Interviewer: A tyrosine sits on a helix beside an exposed strand in our target, a thioesterase from Actinomycetes. A 77-residue minibinder is modelled against that site.

The target sequence: MTTATWPTIDDVSGLGTALSLVAPPEFEDGNGHVNVGHYYRLHMEAADAAFTALGFDEAYRDRTGHSVFSVEHHIRFHDESLVGDELSVHLRILGVAPKAIHGLTVVVNRSRGTIANTLEFLELHVDLTSRRTTPMPDDLTALLHDRVREHEALPWSLPLAGPMGVR

The starting binder: SDEIKILLRLKKEEDGVTLRTRFLYDEDDEVPYNAKPEVVDSLEDFFDLVNELAERLKRGDDDDDDDEKYYLIKVKN

This is the structural model for those sequences.
């Protein structure tokens, strides 16, 4: 064991689960391993599910004309997965500003007990008509700040890119 | 037009490939002149292209020993 400490999959599961699946046959690239493109899709689906649960759903978009747009993603791959492995995806909110959300999705391989890969993201809150950034409502901002506080209290971390974040 | 422009960087690291994407919403956004252009017809095709490019980098199929590649990918819709 090195002096660097990775979280266990139980540590990461403390975030709650945004998406859970068994890696299906179509995820492989001819040698049984889940390919990069499918991992990327999983991260985006999990983030969508997690943001929907937080209140960024169809009703929100219809009511406000606002949504969140991806600005930047940074994906790190750590361990491989095979078809048939049980996977789950978890969201950590790292920071919130009036118009922006900084976060991380983590793919856990429950079959192997590994952190398979991570996606760090920056999202902007956007008025869909004007295509300009606009502040989130105060109650949603407060909810997100509470999530940041809860997630910051967790005693583990994973590597980040460094320049991505909110002010 | 309704196309999405994505600047993709793929980098070969000791443990595999990392990737960074930046979504370009402004026509004036800077793009590295050495970014290789690609066009796909959907986000589904975008994910397939990312996989192909990542596998190519892992195999080292290019003549160049460069661990890092840039692509400007236009997703038509």
């Amino acid at each position: 064991m090195t002096t660097a400490t990775w979280p266990t999959i139980d540590d990461v599961s403390g975030l709650g689960t945004a998406l859970s699946l068994v890696a299906p046959p179509e995820f492989e690239d001819g040698n049984g391993h889940v390919n990069v493109g499918h991992y990327y899709r999983l991260h985006m689906e999990a983030a969508d599910a997690a943001f929907t649960a937080l209140g960024f759903d169809e009703a929100y978009r219809d009511r406000t004309g606002h949504s969140v747009f991806s600005v930047e993603h940074h994906i790190r791959f750590h361990d491989e997965s095979l078809v048939g492995d049980e996977l789950s995806v978890h969201l950590r909110i790292l920071g919130v500003a009036p118009k922006a959300i900084h976060g991380l999705t983590v793919v856990v391989n429950r079959s192997r007990g590994t952190i398979a890969n991570t996606l760090e993201f920056l999202e902007l809150h956007v008025d869909l008509t004007s295509r300009r950034t606009t502040p989130m409502p105060d109650d949603l901002t407060a909810l997100l700040h509470d999530r940041v506080r809860e997630h910051e209290a967790l005693p583990w971390s994973l590597p980040l890119a460094g320049p991505m974040g909110v002010r | 037009s309704d196309e999405i422009k994505i600047l993709l960087r793929l980098k070969k690291e000791e443990d595999g490939v990392t990737l960074r994407t930046r979504f370009l919403y402004d026509e004036d956004d800077e793009v590295p002149y050495n970014a290789k252009p690609e066009v796909v017809d959907s986000l589904e095709d975008f994910f397939d292209l990312v996989n192909e490019l990542a596998e190519r980098l892992k195999r080292g199929d290019d003549d160049d020993d460069d661990d890092e590649k840039y692509y400007l990918i236009k997703v038509k819709n």

How do they meet?

Designer: The binder's second strand pairs with the target strand around H73, while its first helix lies against that tyrosine, Y40, and its neighbours. All structures here are computed, and every binding outcome is a prediction drawn from them, with nothing measured.

Interviewer: The first swap is T21V. The binder's T21 rests against target Y40, hydrogen-bonds to it, and pairs with the backbone of H73. What happens?

Designer: It is predicted to boost binding, and becomes the current lead. Valine gives up the hydrogen bond to Y40 but keeps the packing and backbone pairing, and binder R22 now meets target E72. A methyl group probably suits this spot beside the aromatic ring better than a hydroxyl.

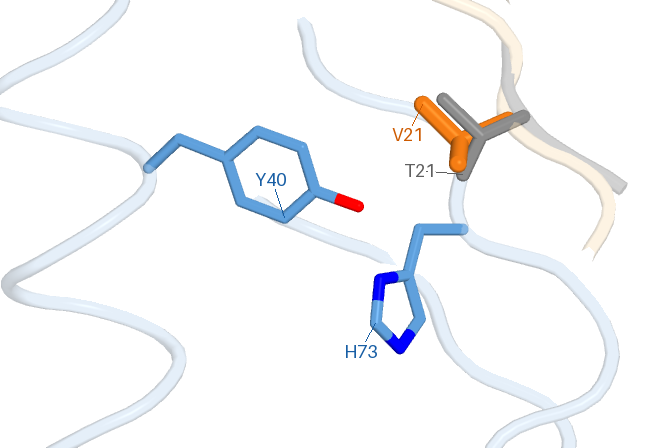
T21V beside target Y40 and H73, with the old side chain gray, the new one orange and target residues blue. Dashes in these pictures mark polar contacts in a single prediction; the text goes by what most predictions agree on, which may be fewer bonds.

Interviewer: What about V21Q+F23H? V21 touches target Y40 and H73, and F23 lies over S70, V71 and H73.

Designer: The pair is predicted to diminish binding sharply. No reliable bound arrangement emerges, so there are no new contacts to describe. Making two hydrophobic side chains polar may be the cause, but their effects can't be separated.

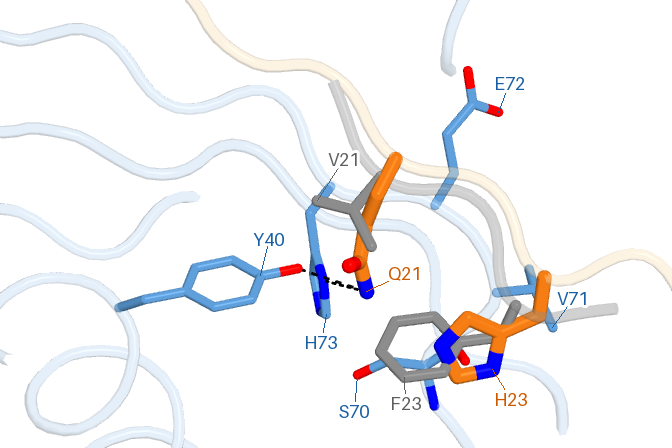
V21Q+F23H with target Y40 and S70 through H73.

Interviewer: And E44D+N51D? On the binder's helix, E44 forms a salt bridge with target R41, and N51 leans on N35.

Designer: Predicted binding holds steady, so the current lead stays. D44 keeps the salt bridge and adds a backbone hydrogen bond to R41. D51 still meets N35 and hydrogen-bonds to the backbone of target V36 and G37. These additions bring no evident net gain.

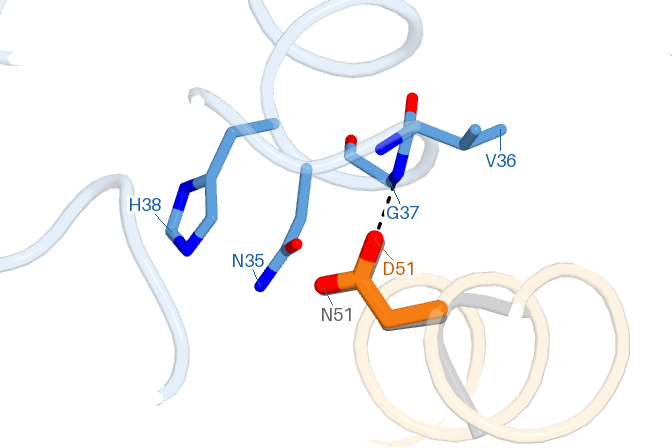
N51D with target N35, V36, G37 and H38.

Interviewer: How does V21N+N51Y fare? It changes the valine against target Y40 and the asparagine against N35.

Designer: This design is predicted to diminish binding greatly. N21 keeps the packing and strand pairing and hydrogen-bonds to Y40, while Y51 touches target D29 and N35. Burying an amide or fitting in a bulky ring could be costly, and either swap may be responsible.

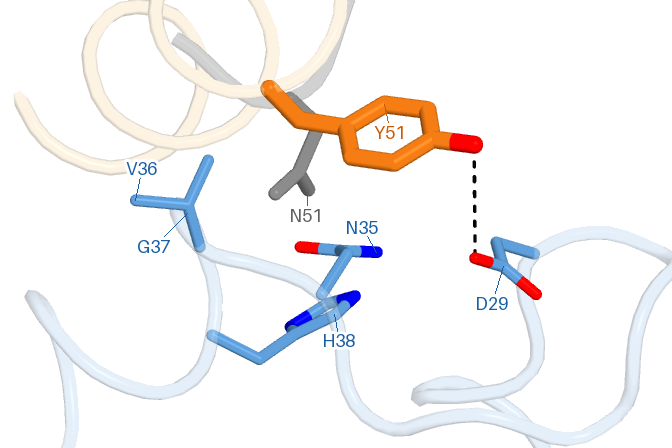
N51Y with target D29 and N35 through H38.

Interviewer: Take E3D+E44D. Binder E3 is in a loop with no lasting target contact, and E44 pairs with target R41.

Designer: Together they are predicted to boost binding, and both join T21V in the current lead. D3 has no stable contact either, while D44 again has the salt bridge and backbone hydrogen bond to R41. The shorter acid may fit well there, but E44D brought no gain alongside N51D, and neither swap appears alone, so the credit stays unassigned.

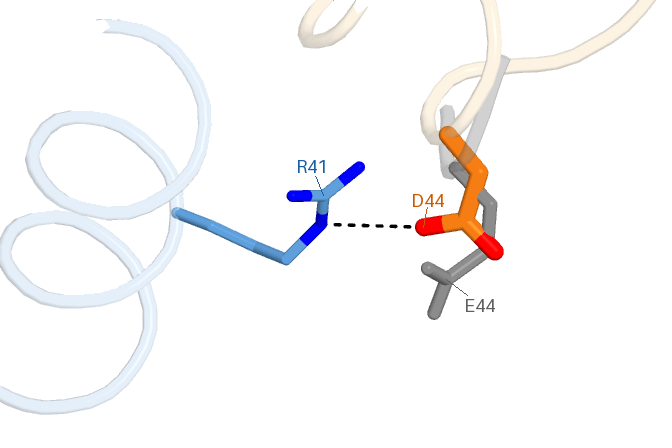
E44D beside target R41.

Interviewer: E55K reverses a charge on the binder's helix, where E55 has no consistent target partner in the current lead. Does it matter?

Designer: Predicted binding is about the same, and the swap isn't kept. K55 only grazes target D29, and binder R20 gains contact with H74. The opposite charges may meet too loosely to help.

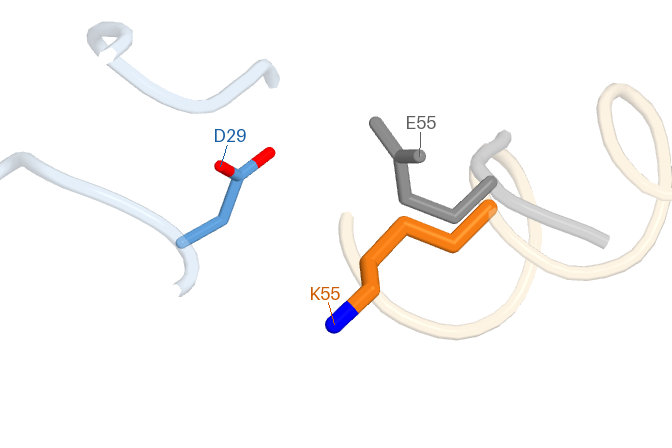
E55K near target D29.

Interviewer: What of E68I? E68 is on the binder's fourth strand and doesn't regularly touch the target.

Designer: It leaves predicted binding essentially unchanged, and the current lead stands. Isoleucine finds no partner on the target either, which probably explains the indifference.

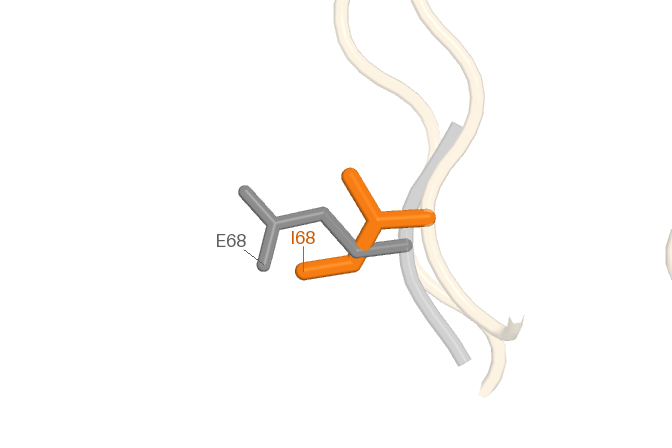
E68I, with no target residue near enough to draw.

Interviewer: V21Y puts an aromatic ring where valine sits against target Y40 and pairs with H73. What follows?

Designer: It is predicted to diminish binding by a large margin. Y21 touches Y40, H73 and I75 and adds a hydrogen bond to H73. However, binder F23 loses its backbone bond to target V71 and its packing against V71 and H73. The ring seems to make room for itself by lifting the neighbouring stretch of strand.

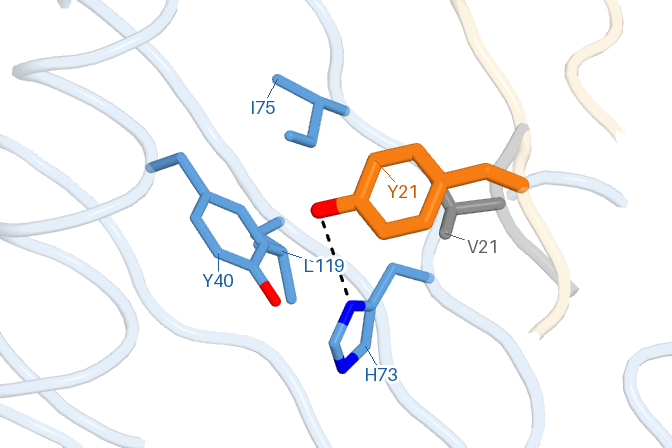
V21Y among target Y40, H73, I75 and L119.

Interviewer: And K11R+E55K? Neither binder K11, on the first strand, nor E55 has a steady hold on the target.

Designer: There is no appreciable change in predicted binding, so neither is carried forward. R11 stays unengaged. K55 forms a salt bridge with target D29 this time, and binder R20 again meets H74. Competition from water may leave that bridge worth little.

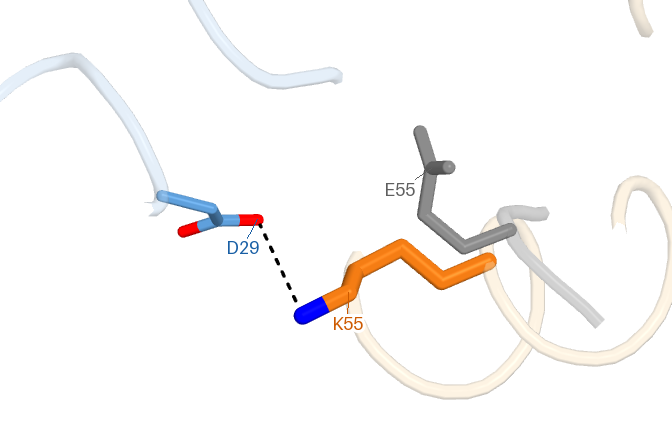
E55K with target D29.

Interviewer: How about T18W, where the binder's threonine lies against target R76?

Designer: That swap is predicted to diminish binding steeply. Tryptophan still lies against R76, so the contacts don't explain the loss. Threonine's branched side chain generally favors strands, which might contribute.

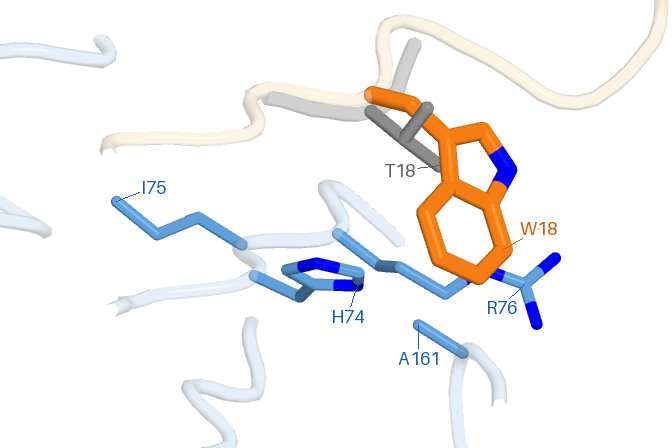
T18W with target H74, I75, R76 and A161.

Interviewer: Next door is V17W. The binder's V17 makes a backbone hydrogen bond with target F77.

Designer: Predicted binding stays level, and the current lead keeps its valine. W17 preserves that bond and adds packing against target V36 and F77. Elsewhere, binder R9 and T18 reach target H74, and L19 reaches Y40. There appears to be room for a ring, though the extra contact yields no advantage.

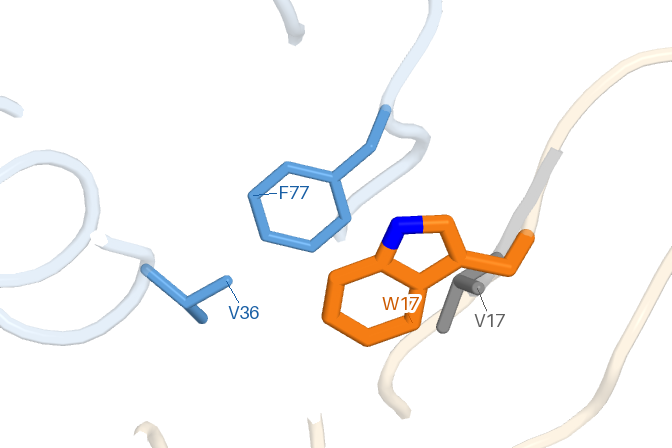
V17W beside target V36 and F77.

Interviewer: Consider F23R+F47Y. F23 covers target S70, V71 and H73, while F47 nestles among G37, Y40, R41 and M44.

Designer: The combination is predicted to diminish binding severely, and the binder shifts position. R23 has no stable contact, and Y47 no longer touches G37. The backbone bonds from binder L19 and V21 to target I75 and H73 disappear, and binder V17 pairs with I75 instead. The strand seems to slip out of register, though neither swap can be blamed alone.

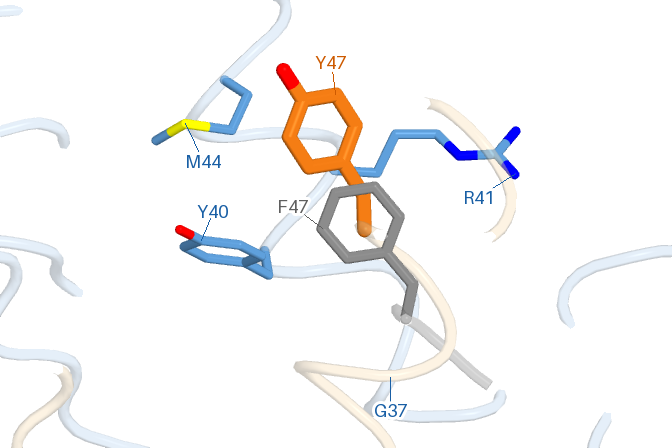
F47Y with target G37, Y40, R41 and M44.

Interviewer: What does V21H do, replacing the valine that contacts target Y40 and the H73 backbone?

Designer: Histidine is predicted to diminish binding heavily. The binder moves, and H21 touches H73 without the backbone bond or the Y40 contact. Binder L19 loses its pairing with I75, and a new salt bridge from binder D15 to target R76 doesn't compensate. The polar ring probably fits poorly in valine's space.

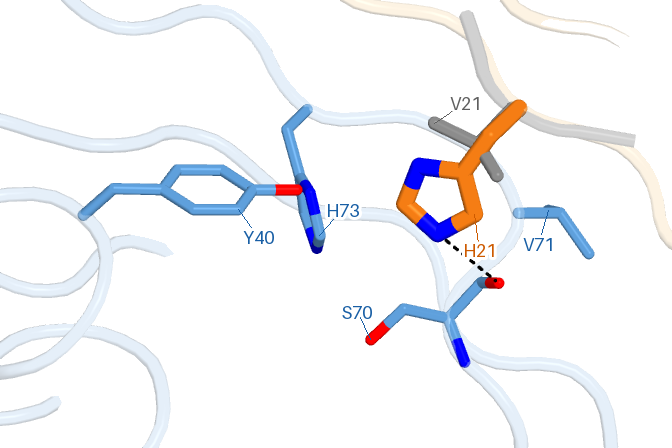
V21H with target Y40, S70, V71 and H73, the old binder overlaid on the new pose.

Interviewer: And D48G? In the current lead, binder D48 forms a salt bridge with target R41.

Designer: Binding is predicted to be much the same, and D48 stays. Glycine loses the bridge, and binder D44 loses its backbone hydrogen bond to R41. The salt bridge from D44 may make another acid dispensable.

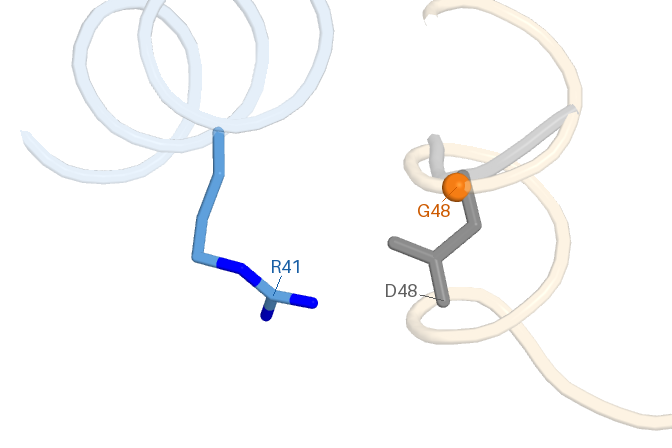
D48G beside target R41.

Interviewer: F47T changes the binder ring that sits among target G37, Y40, R41 and M44. How does that come out?

Designer: It is predicted to diminish binding strongly. Threonine reaches only G37. Binder R22 also loses contact with target E72, and D44 its backbone bond to R41. This single swap suggests that the ring's broad cover of the target helix matters.

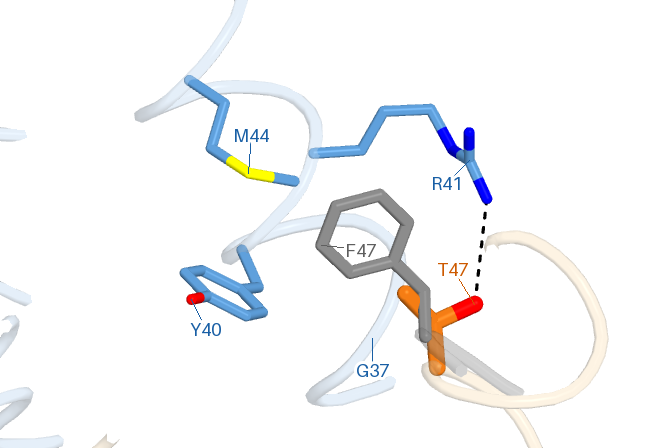
F47T with target G37, Y40, R41 and M44.

Interviewer: What about N51F+A54L? N51 touches target N35 and hydrogen-bonds to the V36 backbone, while A54 just brushes V36.

Designer: This design is predicted to diminish binding greatly. F51 contacts target D29, N35 and V36 but lacks the hydrogen bond, and L54 contacts V36 and F77. Crowding or the lost bond could outweigh the added packing, with each swap's share unknown.

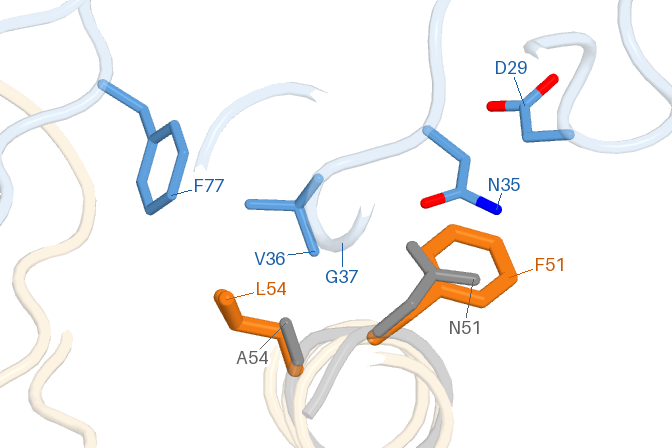
N51F+A54L with target D29, N35, V36, G37 and F77.

Interviewer: And V21A, at the valine that rests on target Y40 and pairs with H73?

Designer: Predicted binding is about equal, so the current lead remains. Alanine keeps the backbone pairing but loses Y40, which binder L19 now touches. The R22 contact with target E72 and the D44 backbone bond to R41 also go. Being small and nonpolar seems to matter more at position 21 than touching Y40.

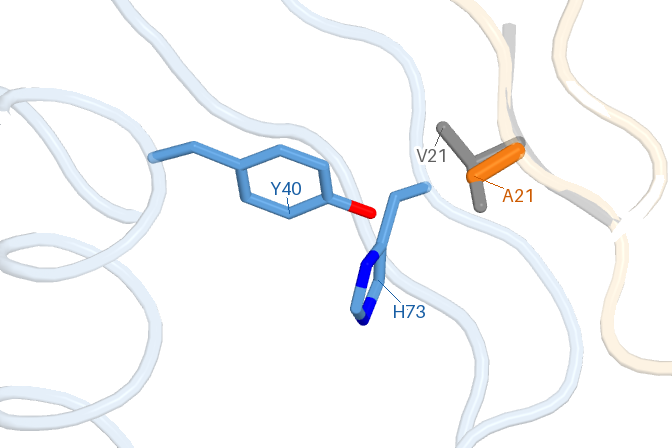
V21A beside target Y40 and H73.

Interviewer: Which design is best overall?

Designer: The one carrying E3D+T21V+E44D, which is predicted to boost binding greatly over the start and has a confidently modelled interface.

Its sequence: SDDIKILLRLKKEEDGVTLRVRFLYDEDDEVPYNAKPEVVDSLDDFFDLVNELAERLKRGDDDDDDDEKYYLIKVKN

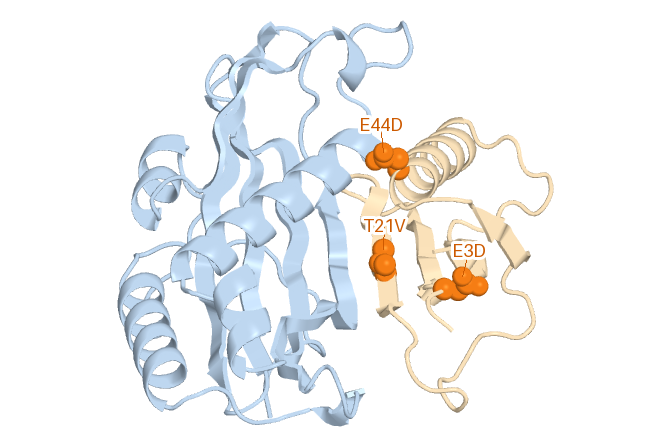
The final complex, with the target pale blue, the binder pale orange and side chains that differ from the start as orange spheres.

Interviewer: So what does this target want from a binder?

Designer: The predictions favor a strand held in register, with binder V17, L19, V21 and F23 pairing with the backbone of target F77, I75, H73 and V71. Position 21 does best small and nonpolar, as valine or alanine. They also favor phenylalanine at 47 against the Y40 helix, and threonine over tryptophan at 18. Keeping F23 and a compact polar residue at 51 looks sensible, although that evidence comes from paired swaps, as does the case for aspartate at 44 facing target R41.

They argue against rings at 21, probably amides there too, shrinking F47, and adding bulk at 51 and 54 together. Extra salt bridges or packing at the edges offer little predicted benefit, so the paired strand and the cover over the target helix come first.